Side-chain replacements in a minibinder against dihydropteroate synthase

The target is dihydropteroate synthase from Acidithiobacillaceae: MTVTLNCNGRPLYLGRPCVMGILNVTPDSFSDGGTYIRPELAVMRARQIWESGGDLIDIGAESTRPGAPAVSESEEMDRLLPVVEAVLAAVPLPVSIDTYKAKVMREAWSLGAGLMNDVTALQGDRQSLAMAAELDIPVCLMHMRGTPRNMQTNTRYDDVLGEVTHFFRERMAVCATAGIRREQLLLDPGLGFAKDLQGNCRLLRELDAIQSLGLPIVVGASRKSMIGELSGVALAAQRLAGSIAAALWAVAHGAQVLRVHDVAETVQAIKVWTGIQEQGAEKPLREVP

The starting design is a 63-residue minibinder: MALLIRLFKEYYQELKAKHDKDNGDGDGDEKFNNRFKELIREFLKEDGKSDEEIEEAIKEVFQ

The predicted pose of the binder on its target:
Amino acid sequence: MTVTLNCNGRPLYLGRPCVMGILNVTPDSFSDGGTYIRPELAVMRARQIWESGGDLIDIGAESTRPGAPAVSESEEMDRLLPVVEAVLAAVPLPVSIDTYKAKVMREAWSLGAGLMNDVTALQGDRQSLAMAAELDIPVCLMHMRGTPRNMQTNTRYDDVLGEVTHFFRERMAVCATAGIRREQLLLDPGLGFAKDLQGNCRLLRELDAIQSLGLPIVVGASRKSMIGELSGVALAAQRLAGSIAAALWAVAHGAQVLRVHDVAETVQAIKVWTGIQEQGAEKPLREVP
Amino acid sequence: MALLIRLFKEYYQELKAKHDKDNGDGDGDEKFNNRFKELIREFLKEDGKSDEEIEEAIKEVFQ
């Protein structure tokens, strides 16, 4: 397994659990005498992620929630690129782009973004495979049946774990044929993407089967409906405790990257988890900075 | 929350300086401050804070 990813000159060390902070680009309603709103809120979020101990930032300008409307390529770029440039200037962290569009990723790369987080696993744009090989960028391949618009119309699986692992083997083979190195790839089981509660829980419970594919695992359970269904907490904003529980479960079962909203709290939880293992081990672990 | 309050205070000062250059001593300060409070509310709602936490944070930013 690759220990360090080169994210366009910004290294991501995978030898310990990493926290990926979510940064959603939304229209800024603040107006300074009618001038167009600047991306300073995104910079504030990025600084929060960085100063809270996050390891990378995932920026997205198009919603992947069930039923979300599509955003045009030009609209996505107009929202995204000023934010990416501003964030890269403000913090030293690797920047991941939540997009499936090859041109969007290429433009963000030219600004310094260094990881592609593609919920379509490079299937959403015919140019993505060639682009990822050409730029030699790290790519996170996520499992999703269907698209964000229609994915929740068929969430029944005979064997969700079998389908997810088969999907990854197929996508890994396609990437290899396209010239993408195995060391570029991360895998995300896609919790909440075309899955019901039983499917989500099965993937978390048996995460080891996905880990056996030998690539770094990204898990995003933060604030998702599965947390609400299990905990009885109806409001996503109140799902902190359950989200941390899922994140620690994933770490214990081999996840390398946790995609979360609540960075400071998740970093603290991981430090405690790691510290417990360190104090009980015969060989001391490295001190976490 | 202490980190976010510090960041909000820094951002407020940056925006206020630009506002004052563009508008001078105008009676737009209350309108500017109210818009900044709304910005804080939007940010903290996304951060998962309750209405009570948000209003307390606003008080601290403008202390």

The site centers on a target helix that carries E40, L41, M44, R45, R47, Q48 and E51, together with the preceding loop around F30. In the starting design, the binder's first helix lays L3, L4, L7, F8 and Y11 along this target helix, while binder R6 and E10 form salt bridges with target E51 and R47. The binder's second helix brings L39 against target F30 and L41, F43 against target M44 and R45, and the acidic E46 and D47 up to target R45.

All structures and binding effects described here come from computation, and none has been measured. Each trial makes one replacement in the binder and compares it with the parent sequence, meaning the best design up to that point.

1. The replacement K18W is predicted to destabilize the complex. Binder K18, in the first helix, has no lasting contact with the target, whereas tryptophan reaches target loop residue T35 and nearby I37. The added contact does not explain the loss, though a large ring at the rim of an interface may stay too exposed to repay the removal of a well-solvated lysine. The parent sequence keeps K18.

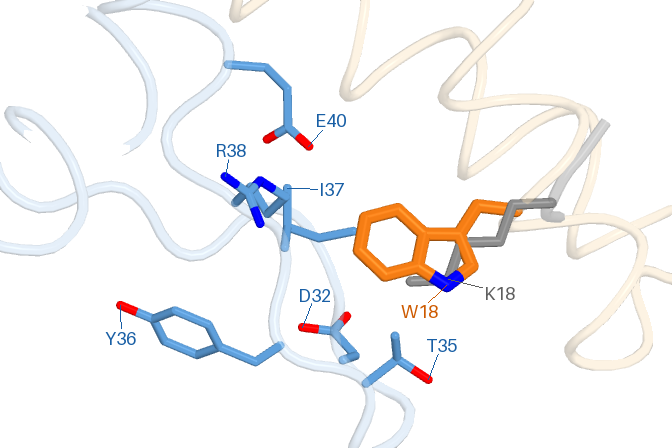
K18W near target T35, Y36 and I37, with the old side chain in gray, the new one in orange and target residues in blue. Throughout, dashed lines are the polar contacts of just the one model drawn; the description keeps to bonds found in a majority of the models.

2. With D47E, computed binding goes up. Binder D47, in the second helix, forms a salt bridge with target R45 and a hydrogen bond with target Q48. Glutamate, longer by one methylene group, keeps only the hydrogen bond, and the binder settles into a shifted pose. Target R47 now pairs with binder E14 instead of E10 and is no longer close to the like-charged binder R6. Binder L39 gains contact with target E40, and binder E42 with target L41, while binder F43 loses a backbone hydrogen bond to target R45. The benefit probably comes from this rearrangement as a whole. The D47E variant becomes the parent sequence.

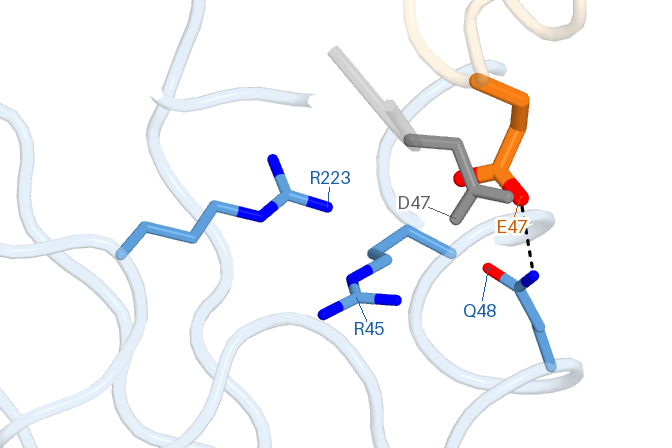
D47E with target R45, Q48 and R223.

3. Predicted binding is sharply reduced by R6Y. Binder R6, in the first helix, makes a salt bridge with target E51, and with tyrosine there the binder cannot be placed reliably. A neutral aromatic ring cannot reproduce the charge pairing, which suggests that this pair helps hold the start of the helix on the target. R6 stays.

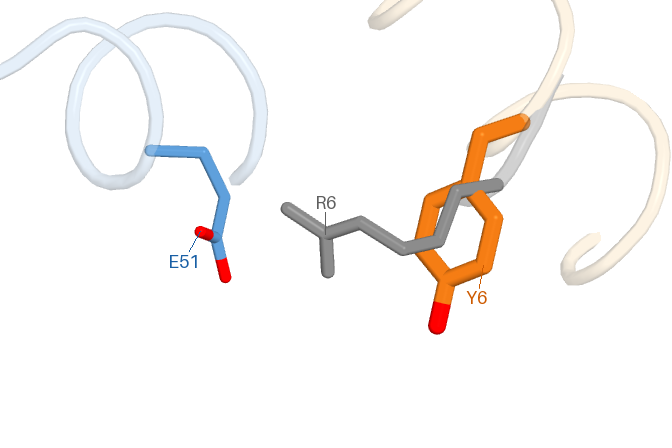
R6Y beside target E51.

4. L7Q makes computed binding fall steeply. Binder L7 lies in the first helix among target M44, R47, Q48 and E51, and the glutamine variant has no dependable bound structure. Although most of those neighbors have polar tips, their carbon stems can form a nonpolar cradle. An amide there would probably shed water without finding adequate hydrogen bonds in return. Leucine is retained.

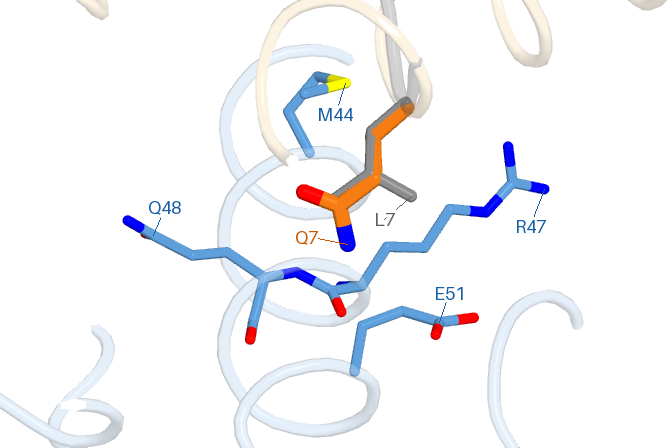
L7Q overlaid on the parent's pose, with target M44, R47, Q48 and E51.

5. Y11F is predicted to destabilize the complex greatly. Binder Y11, in the first helix, rests against target E40, V43 and M44. Phenylalanine, lacking only the hydroxyl, keeps E40 and M44 but loses V43, and the pose moves. Target R47 switches from binder E14 back to E10 and again lies near binder R6. Binder L39 and E42 lose their respective contacts with target E40 and L41, while binder R35 picks up target D32. Much of the rearrangement from trial 2 is thus undone, so reaching target V43 may help seat the binder. Tyrosine remains.

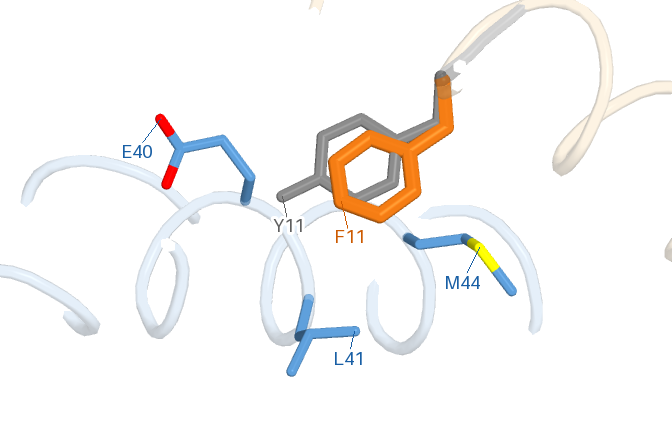
Y11F with target E40, L41 and M44, the parent binder being superimposed on the variant's pose.

6. For L7N, predicted binding is much reduced. Leucine's fit among target M44, R47, Q48 and E51 gives way to an uncertain placement of the whole binder. Asparagine is close to leucine in size, but it is polar and less suited to a helix. Taken with the glutamine result, this points to a need for nonpolar surface at binder position 7, and the replacement is dropped.

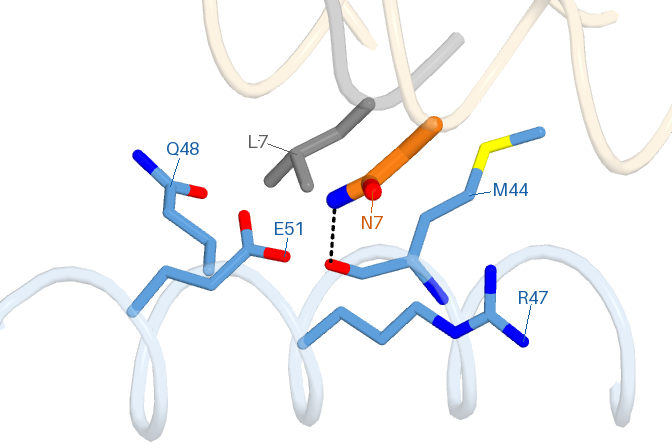
L7N among target M44, R47, Q48 and E51.

7. Computed binding goes far down with E42D. Binder E42, in the second helix, leans against target L41, and aspartate does the same, so the contacts do not account for the drop. Possibly aspartate holds its charge closer to this hydrophobic neighbor while offering less carbon to cover it, and it is also a poorer helix former. The parent sequence is unchanged.

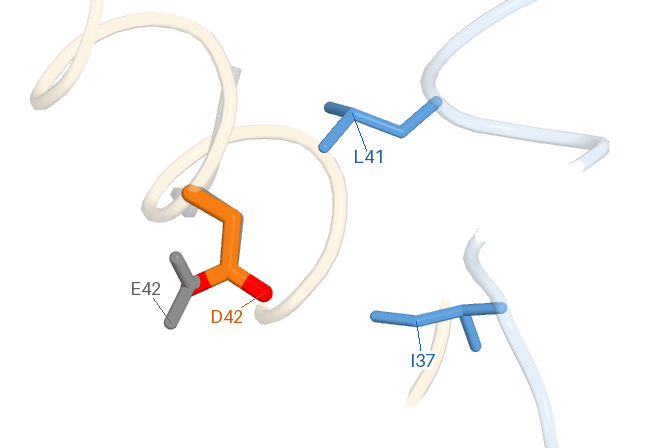
E42D next to target I37 and L41.

8. Under L4T, predicted binding is reduced. Binder L4, early in the first helix, makes nonpolar contact with target Q48, and threonine forms a hydrogen bond with that residue instead. A hydrogen bond near solvent often yields little, because both partners could already bond to water. Here it seems not to make up for leucine's larger surface and stronger helical preference. L4 is kept.

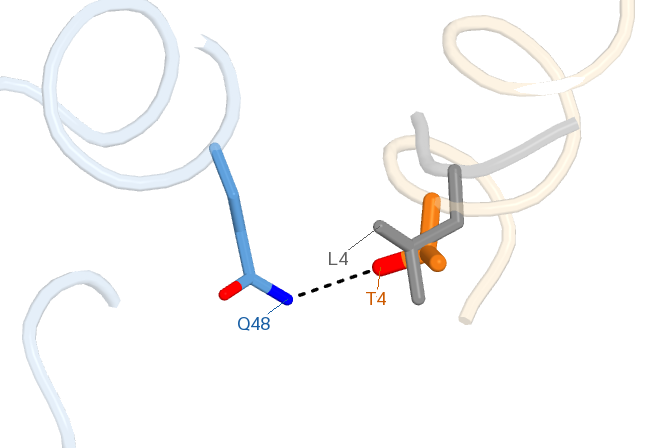
L4T beside target Q48.

9. Y11R brings a large fall in computed binding. Where binder Y11 covers target E40, V43 and M44, arginine forms a salt bridge with E40 and still touches M44, but misses V43. It also puts a positive charge near target R47, and binder L39 loses contact with target L41. Repulsion and poorer packing plausibly outweigh the new salt bridge, a reminder to check every charge surrounding a position. This variant is set aside.

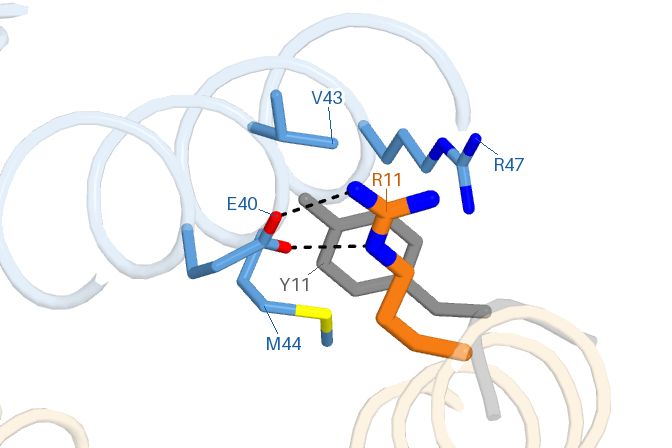
Y11R with target E40, V43, M44 and R47.

10. The replacement E42I is predicted to stabilize the complex. Binder E42 touches only target L41, whereas isoleucine nestles against target F30, I37 and L41. These residues form a hydrophobic patch where the target's loop meets its helix. Covering it with a branched hydrocarbon in place of a carboxylate is the likely source of the gain, in keeping with the poor result for aspartate. E42I joins D47E in the parent sequence.

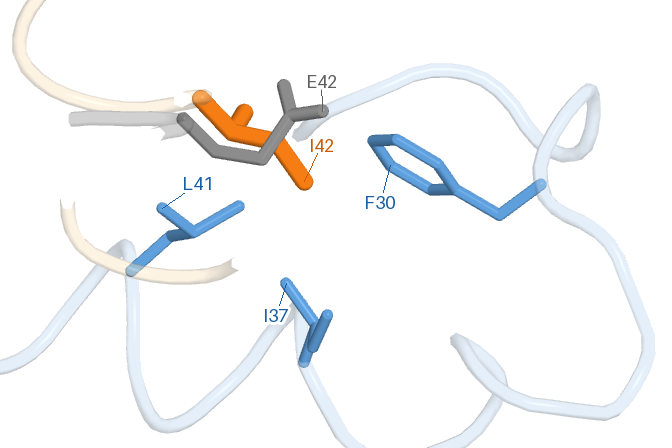
E42I with target F30, I37 and L41.

11. E38S leaves predicted binding essentially unchanged. Neither glutamate nor serine at this position in the binder's second helix holds a persistent contact with the target, which probably explains why the charge and length matter so little. With no advantage to the replacement, E38 stays.

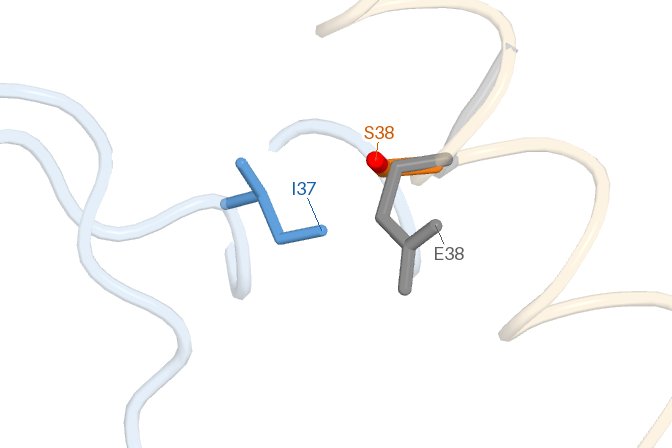
E38S in the vicinity of target I37.

12. With L7F, the complex is predicted to be strongly destabilized. Binder L7 contacts target M44, R47, Q48 and E51, but phenylalanine retains only M44, and the binder shifts. Binder L3 and R6 both lose their hold on target E51, and binder Y11 parts from target V43. The ring appears too bulky for the cradle and may lever the first helix away. Position 7 therefore seems to need the right shape as well as hydrophobicity, and it remains leucine.

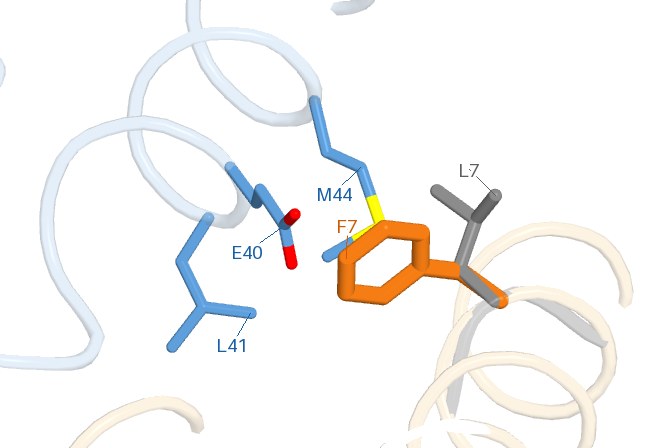
L7F with target E40, L41 and M44, the parent binder being superimposed on the variant's pose.

13. Computed binding stays about level with Y11M. Methionine touches target E40, V43 and M44, just as binder Y11 does, and binder L39 gains contact with target I37. Evidently neither the ring nor the hydroxyl is essential in this parent sequence. What tyrosine and methionine share, and phenylalanine and arginine lack, is contact with target V43, which supports the idea that coverage of this patch is what counts. Methionine offers no clear gain, so Y11 is retained.

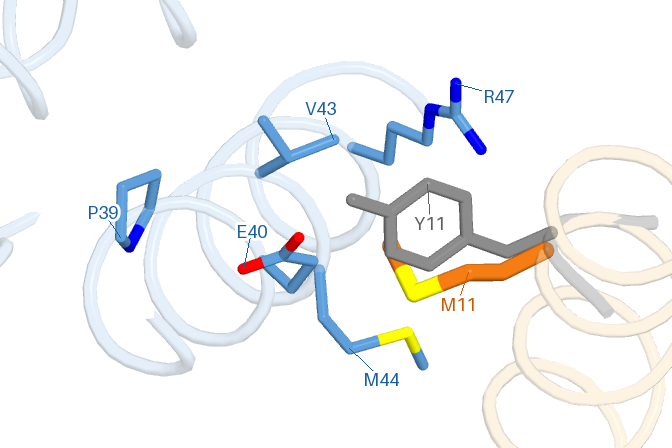
Y11M with target E40, V43, M44 and R47.

14. Predicted binding is greatly reduced by L15I. Binder L15, in the first helix, only grazes target E40, and isoleucine makes no sustained target contact. Farther away, binder L7 loses target M44 and binder I42 loses target I37. So marginal a direct contact hardly explains the size of the effect. Isoleucine branches closer to the backbone and may disturb how the binder's helices fit together, displacing the residues that face the target. L15 is kept.

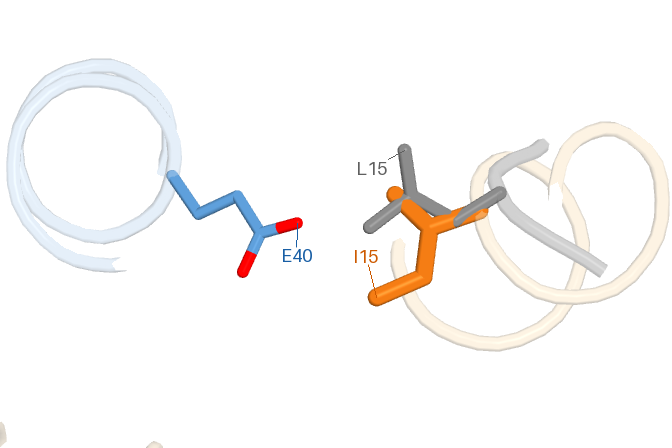
L15I near target E40.

15. F43Q sends computed binding steeply down. Binder F43, in the second helix, spreads across target L41, M44, R45 and Q48, and the glutamine variant yields no trustworthy docked arrangement. The ring probably serves as a central anchor, covering hydrophobic side chains and the stems of polar ones in a way that a flexible amide cannot. Phenylalanine stays.

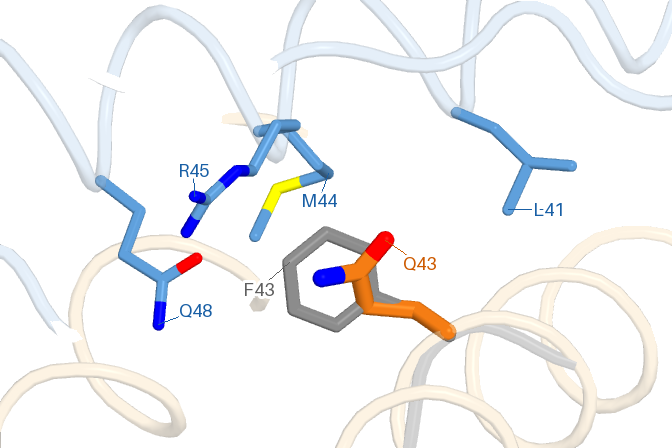
F43Q overlaid on the parent's pose, with target L41, M44, R45 and Q48.

The best design overall carries D47E and E42I. It is predicted to bind far better than the starting design, and its interface is modelled with confidence.

Its sequence is: MALLIRLFKEYYQELKAKHDKDNGDGDGDEKFNNRFKELIRIFLKEEGKSDEEIEEAIKEVFQ

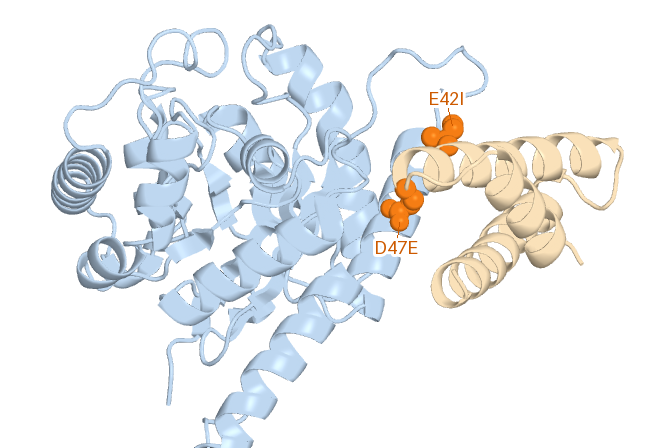
The final complex, with the target in pale blue, the binder in pale orange and the side chains that differ from the start as orange spheres.

For this target, the predictions favor a close-fitting nonpolar core around target M44 that extends to the patch of target F30, I37 and L41. The binder supplies it with leucine at position 7, phenylalanine at 43 and a hydrophobic side chain such as isoleucine at 42. Binder position 11 does best with an uncharged side chain that reaches target V43, either tyrosine or methionine. Leucine is preferred at binder position 4, against target Q48, and at 15, where its role may be structural. Around the core, the favored polar contacts are binder R6 with target E51 and binder E47 with target Q48, in a pose that also pairs binder E14 with target R47.

The predictions argue against amides at binder positions 7 and 43, aromatic rings at 6, 7 and 18, acidic side chains at 42, and arginine at 11, close to target R47. They also discourage trading good nonpolar packing for an isolated hydrogen bond or salt bridge.